Scientist: How does a nanobody grip a mostly helical surface where greasy side chains lie among charged and polar ones? It has to cover the first kind without leaving the second short of partners. The target is a Sel1 repeat family protein from Akkermansiaceae, possibly a single domain of it.

Target sequence: MKDDSETEYELGAKAFREGRAGEGAEHLRRAAFAGHAEAQNQLARIYFAQTRSRDDIGRLEAAAQSGDHVAMFVLAMCFIDGKLIDKDTDKAMTVLQHAAKRGNLMAASMLRGTQAS

Starting nanobody: DVQLVESGGGLVHPGGSLRLSCAASGRTSGLLTMGWFRQAPGKDREFVAAIFLITGTTYYADSVQGRFTISRDNDKNSVYLQMNSLKPEDTAVYYCAAPDIGSGRLGSESYYYWGRGTQVTVSS

This is the structural model for those sequences.
Amino acid sequence: MKDDSETEYELGAKAFREGRAGEGAEHLRRAAFAGHAEAQNQLARIYFAQTRSRDDIGRLEAAAQSGDHVAMFVLAMCFIDGKLIDKDTDKAMTVLQHAAKRGNLMAASMLRGTQAS
Amino acid sequence: DVQLVESGGGLVHPGGSLRLSCAASGRTSGLLTMGWFRQAPGKDREFVAAIFLITGTTYYADSVQGRFTISRDNDKNSVYLQMNSLKPEDTAVYYCAAPDIGSGRLGSESYYYWGRGTQVTVSS
Repeated sequence: MKDDSETEYELGAKAFREGRAGEGAEHLRRAAFAGHAEAQNQLARIYFAQTRSRDDIGRLEAAAQSGDHVAMFVLAMCFIDGKLIDKDTDKAMTVLQHAAKRGNLMAASMLRGTQAS
Repeated sequence: DVQLVESGGGLVHPGGSLRLSCAASGRTSGLLTMGWFRQAPGKDREFVAAIFLITGTTYYADSVQGRFTISRDNDKNSVYLQMNSLKPEDTAVYYCAAPDIGSGRLGSESYYYWGRGTQVTVSS
């Protein structure tokens, strides 16, 4: 049985195919926050594409503070790579823990992967 | 795990200025936002100002807009509140506070970490 997150994901995909990027992103966000794994991945890619300079970090910071766990994930990656903001692995790991607690599957997967050795 | 320590309070005449400081220590890696609240005798705590620590974006209560300025120094894990054109109505205990990541709310129930407060008295 298809759940509401899969329906939202499909509506987003349709809107993107038809050139309605804003509508597509809104559906994708709803699917991602409902726990849809591919929606979370695609939303993260959109956030990465929109984050080209230090000024763009403000949208991620505000979204993360308000509970957007996909923004938390992307912000953590910015702290890890150190290209737009100073590298801060300790803060990145803390932000990932918060993202995972809120249902971010990419953050949860990364945290499990860091326990090797 | 996070400790917030305020300083800089005192007594000033109406129209004067004060600068409050708040130093954060401990596990500060979990902080994205810091802010100031105040509580006058017999009143509820009220929001004064907040700052996002990465970008420096600021928010102010209407009652202090244009008179107070919040700023931060991330190297010192500190935020500051410059209070100008002080009025008797600004008399209160001022608290430094910080929310957990993800709360997003400006109300006091969203802020998890609190300092002990510093008294500001504006009197002629």

Colleague: All the complexes are computer models, so every binding outcome is a prediction and not a measurement. Numbering runs sequentially along each chain, with no antibody scheme. Each step is compared with the parent, the best design so far.

Scientist: What does S29L do, in the binder's CDR1?

Colleague: Predicted affinity falls. S29 rests against the target's K91 and hydrogen-bonds to its T94. Leucine has no hydroxyl to offer, which may explain the loss, but the variant's placement is too uncertain to describe new contacts.

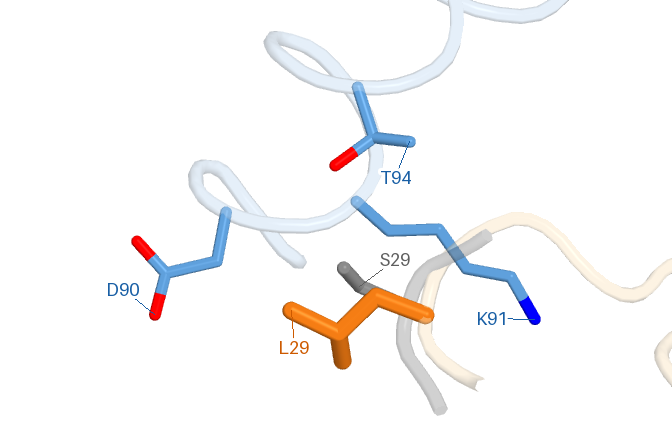
S29L beside target D90, K91 and T94, with the old side chain gray, the new one orange and target residues blue. In every panel, a dashed line is a polar contact in that particular model; the description keeps to bonds found in a majority of the models.

Scientist: And T33Y, also in CDR1?

Colleague: It is predicted to bind worse. T33 hydrogen-bonds to the target's Q65. Tyrosine keeps a hydroxyl but carries it much farther out, probably too far for that partner. No reliable pose emerges.

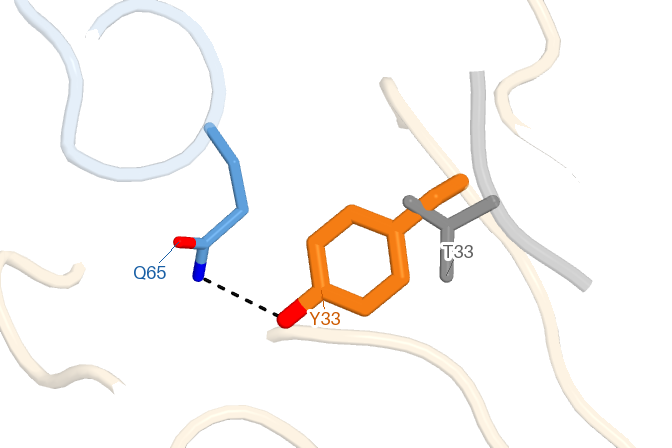
T33Y with target Q65.

Scientist: What about G102R, in CDR3?

Colleague: That scores below the parent. The binder's G102 makes a backbone-to-backbone hydrogen bond with target Q65. So close an approach may leave little room for a side chain, though the arginine variant has no dependable pose to confirm it.

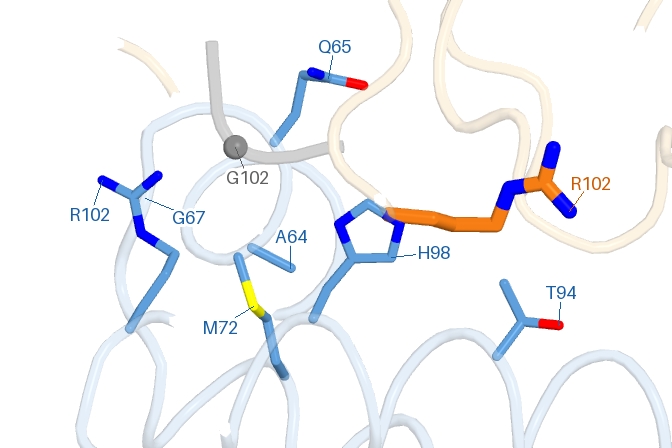
G102R laid onto the parent's pose, near target Q65, G67, H98 and R102.

Scientist: Farther along CDR3, how does R105L fare?

Colleague: Predicted affinity rises, and this becomes the parent. Neither residue touches the target steadily. Nearby, the binder's G104 gains a hydrogen bond from its backbone to target Q65, while G102 loses its backbone pairing with that residue. The loop may settle differently, but direct contacts don't explain the gain.

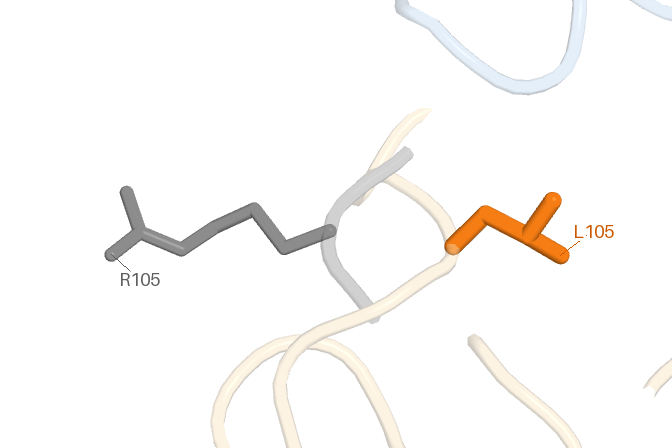
R105L, with no target residue close enough to be drawn.

Scientist: With L105 in place, what comes of I101V in CDR3?

Colleague: The variant is predicted to bind more weakly. Valine still meets the target's M72 and H98, as isoleucine does, but the binder's L32 loses touch with target L75. Being a carbon shorter, valine may fill this largely nonpolar patch less fully.

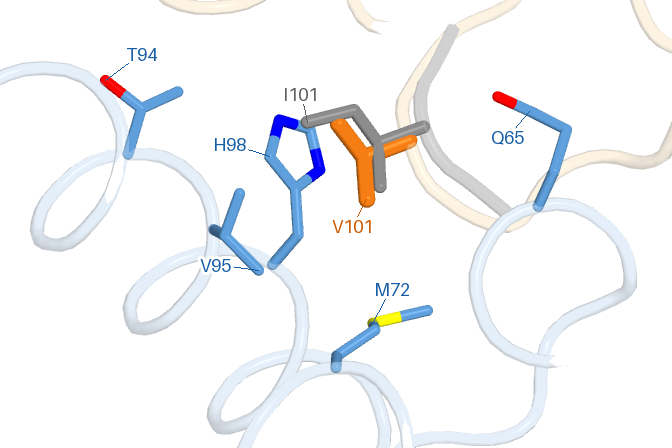
I101V among target M72, V95 and H98.

Scientist: Over in CDR2, what happens with F52L?

Colleague: It scores above the parent and is carried forward. F52 lies against target E61, A62 and Q65, and leucine retains E61 and A62. Meanwhile the binder's T33 closes onto Q65 and its T55 onto target G58. A smaller hydrophobic side chain plausibly lets its neighbors sit nearer the helix.

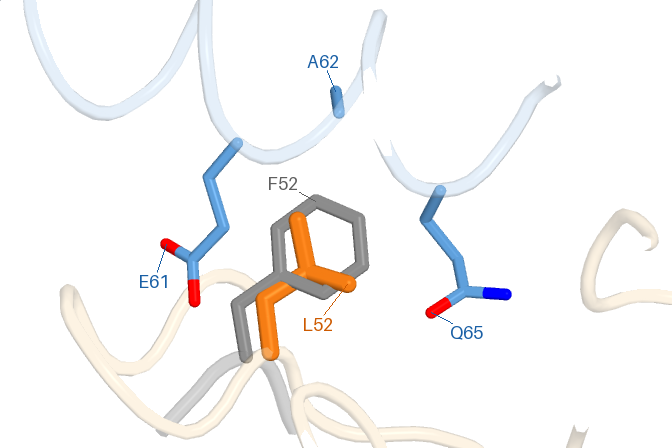
F52L with target E61, A62 and Q65.

Scientist: On that R105L/F52L parent, what does I54H do in CDR2?

Colleague: Predicted affinity drops. The binder's I54 leans on target E61, L75 and F79, while its backbone hydrogen-bonds to target R54 and E61. Histidine keeps those bonds, adds another to E61 and reaches K91, and the binder's S29 gains a backbone bond to K91. However, the L75 contact goes, as does the bond from the binder's L53 backbone to E61. The new polar contacts apparently don't repay those losses.

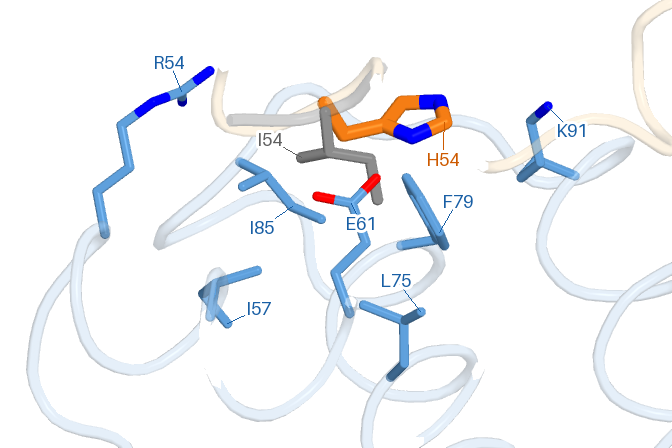
I54H among target R54, E61, L75, F79 and K91.

Scientist: What does the model make of G102V in CDR3?

Colleague: It is predicted to bind far worse. In this parent, the glycine backbone hydrogen-bonds to the target's G67 backbone and to the target's R102. The variant cannot be placed reliably. Valine branches right beside the backbone and may obstruct that approach or restrict the loop's shape.

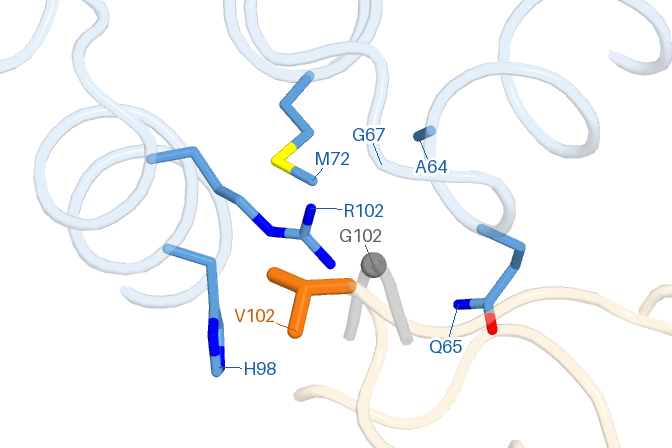
G102V near target Q65, G67, H98 and R102.

Scientist: And CDR1's T33Y, on the present parent?

Colleague: It scores far below it. T33 now nestles against target Q65 as well as hydrogen-bonding to it, and tyrosine again leaves the pose uncertain. Both backgrounds suggest that this spot is too tight for a ring.

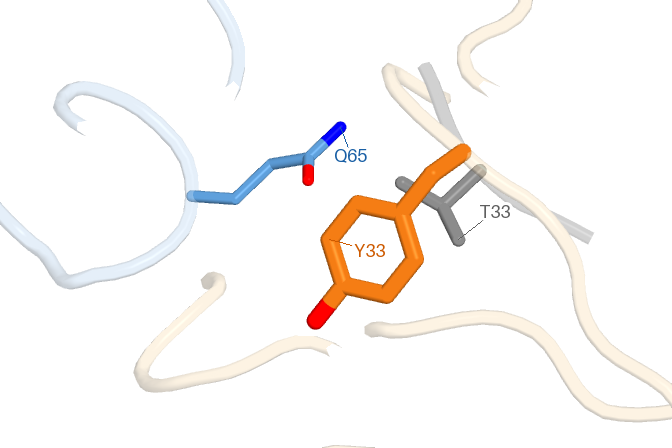
T33Y on the newer parent, with target Q65.

Scientist: Next door in CDR1, what about L32Q?

Colleague: Predicted affinity falls sharply. L32 only grazes target E61, Q65, L75 and K91, and glutamine yields no trustworthy complex. Those light contacts hardly explain so large a loss, though an amide may be costly to bury near L75.

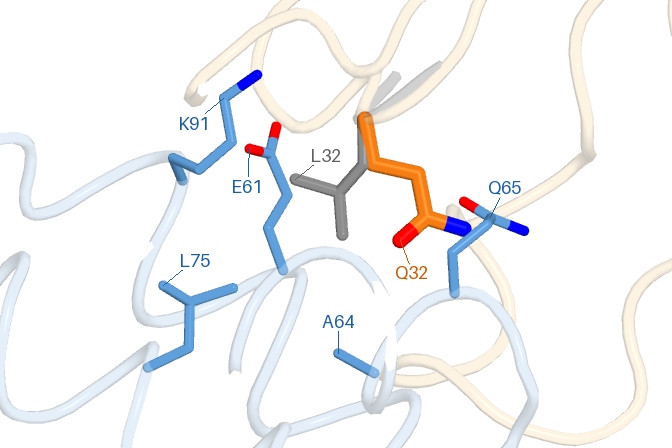
L32Q laid onto the parent's pose, near target E61, Q65, L75 and K91.

Scientist: How does G104L go, in CDR3?

Colleague: It is predicted to bind much more weakly. G104 hydrogen-bonds through its backbone to target Q65, whereas leucine makes no lasting contact. The binder's P99 also leaves Q65, and its G102 parts from target G67. New backbone bonds, from binder S103 to Q65 and binder S29 to K91, don't compensate. The loop probably relies on glycine's flexibility here.

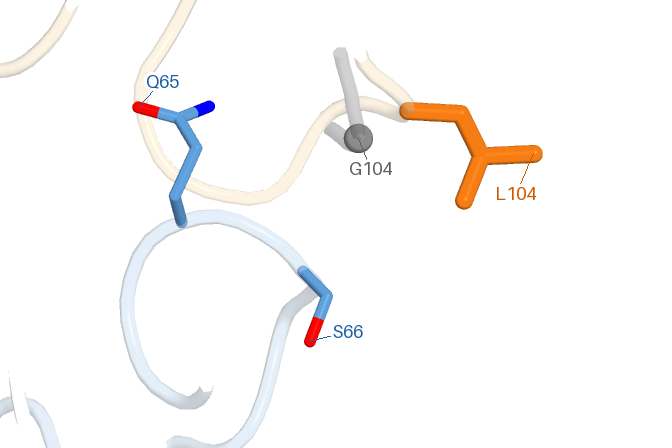
G104L beside target Q65 and S66.

Scientist: What about L105R, restoring the original CDR3 residue?

Colleague: That scores far below the parent. L105 by now touches target Q65; arginine does too, and adds a hydrogen bond to target S66. The binder's S29 gains a backbone bond to K91, but its G104 loses one to Q65, and its G102 switches from target G67 to Q65. This partly reverses the shifts seen with R105L, so leucine may act through the loop's arrangement.

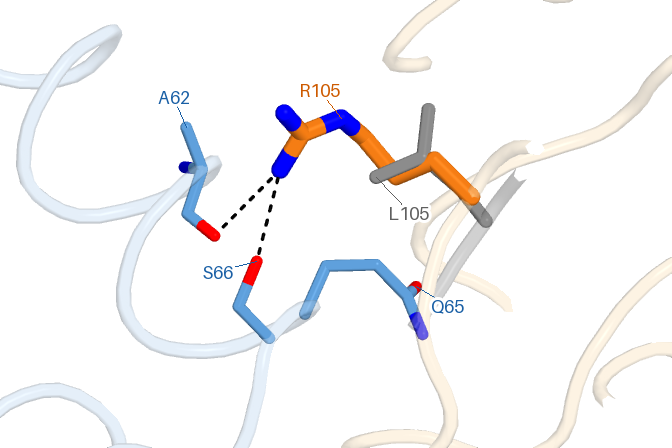
L105R near target A62, Q65 and S66.

Scientist: And G102H in that loop?

Colleague: Predicted affinity falls steeply. Glycine's backbone bonds to target G67 and R102 give way to an unresolved pose. Arginine, valine and histidine differ widely in chemistry, so the likely shared problem is having a side chain at all.

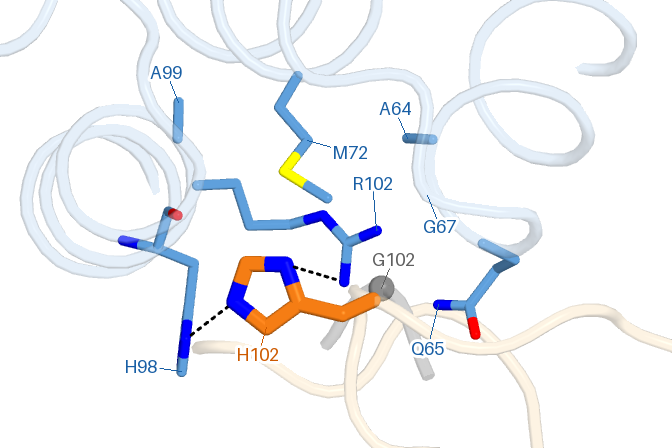
G102H near target Q65, G67, H98 and R102.

Scientist: Back in CDR1, what does L32F give?

Colleague: It is predicted to bind more tightly, and becomes the parent. Where leucine only brushes the surface, phenylalanine settles against target F79, K91, T94 and V95. The binder's S29, L52 and D100 gain contact with target D90, Q65 and H98 respectively, while its T33 and P99 ease off Q65 and its I101 leaves M72. The ring seems to fill an underused hydrophobic hollow, which also fits glutamine's poor showing.

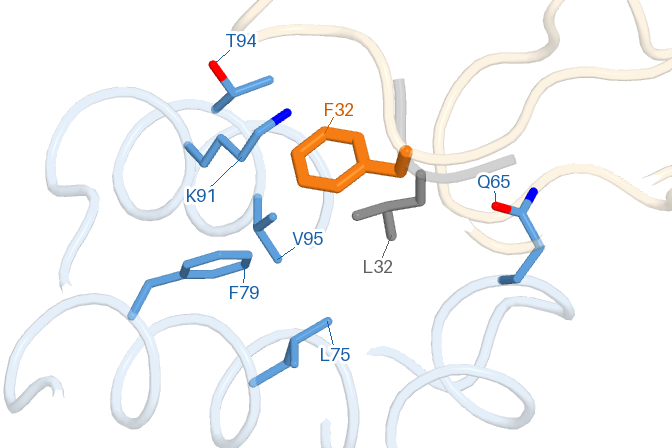
L32F among target F79, K91, T94 and V95.

Scientist: With F32 there, how does I101L compare in CDR3?

Colleague: Predicted affinity is about unchanged, so the parent stays. Isoleucine touches target A64, V95 and H98; leucine keeps these and adds Q65 and M72, to no clear benefit. Taken with the valine result on an earlier parent, size seems to matter more than branching.

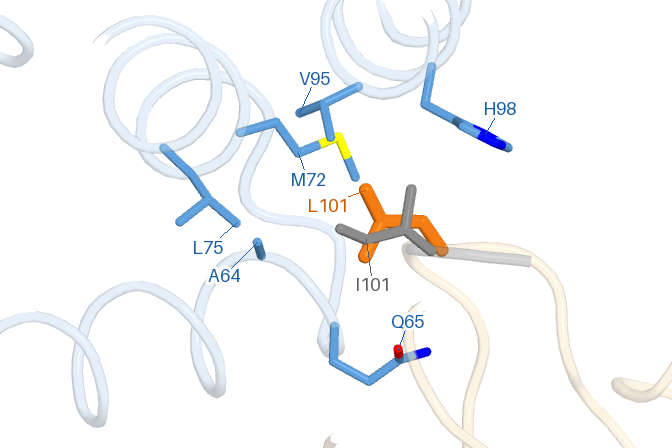
I101L among target A64, Q65, M72, V95 and H98.

Scientist: And D100S, just before it in CDR3?

Colleague: It scores roughly level with the parent and isn't kept. Serine loses aspartate's contact with target H98 but preserves the backbone hydrogen bond to Q65. The backbone appears to matter more here than the charge.

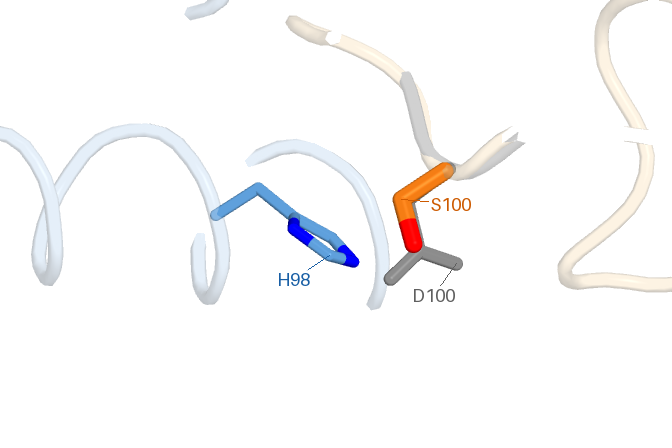
D100S with target H98.

Scientist: Which design comes out best overall?

Colleague: The one with L32F/F52L/R105L, which is predicted to bind far better than the start and has a confidently modeled interface.

Final nanobody: DVQLVESGGGLVHPGGSLRLSCAASGRTSGLFTMGWFRQAPGKDREFVAAILLITGTTYYADSVQGRFTISRDNDKNSVYLQMNSLKPEDTAVYYCAAPDIGSGLLGSESYYYWGRGTQVTVSS

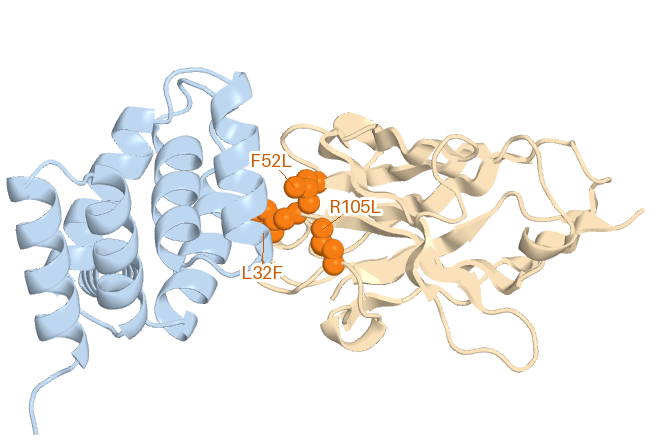
The whole final complex, with the target pale blue, the binder pale orange and the side chains that differ from the start as orange spheres.

Scientist: So what does this target want from a binder?

Colleague: The predictions favor hydrogen bonds around its E61 and Q65, many from the binder's backbone, with well-sized hydrophobic groups alongside. In the final model, binder positions 53 to 55 bond to E61, while T33, D100, G102 and S103 bond to Q65, and the CDR1 backbone holds K91.

For binder side chains, they favor phenylalanine at 32 against target F79 and V95, isoleucine at 54 against L75 and F79, and isoleucine or leucine at 101 against V95 and H98. Leucine is preferred to phenylalanine at 52 and to arginine at 105. Small polar residues suit 29 and 33, and 100 accepts aspartate or serine.

They argue against replacing the glycines at 102 and 104, adding bulk at 29 or 33, shortening 101, or putting polar side chains at 32 or 54. An extra hydrogen bond is no guarantee of better predicted binding when it comes at the cost of hydrophobic contact or the loop's backbone bonds.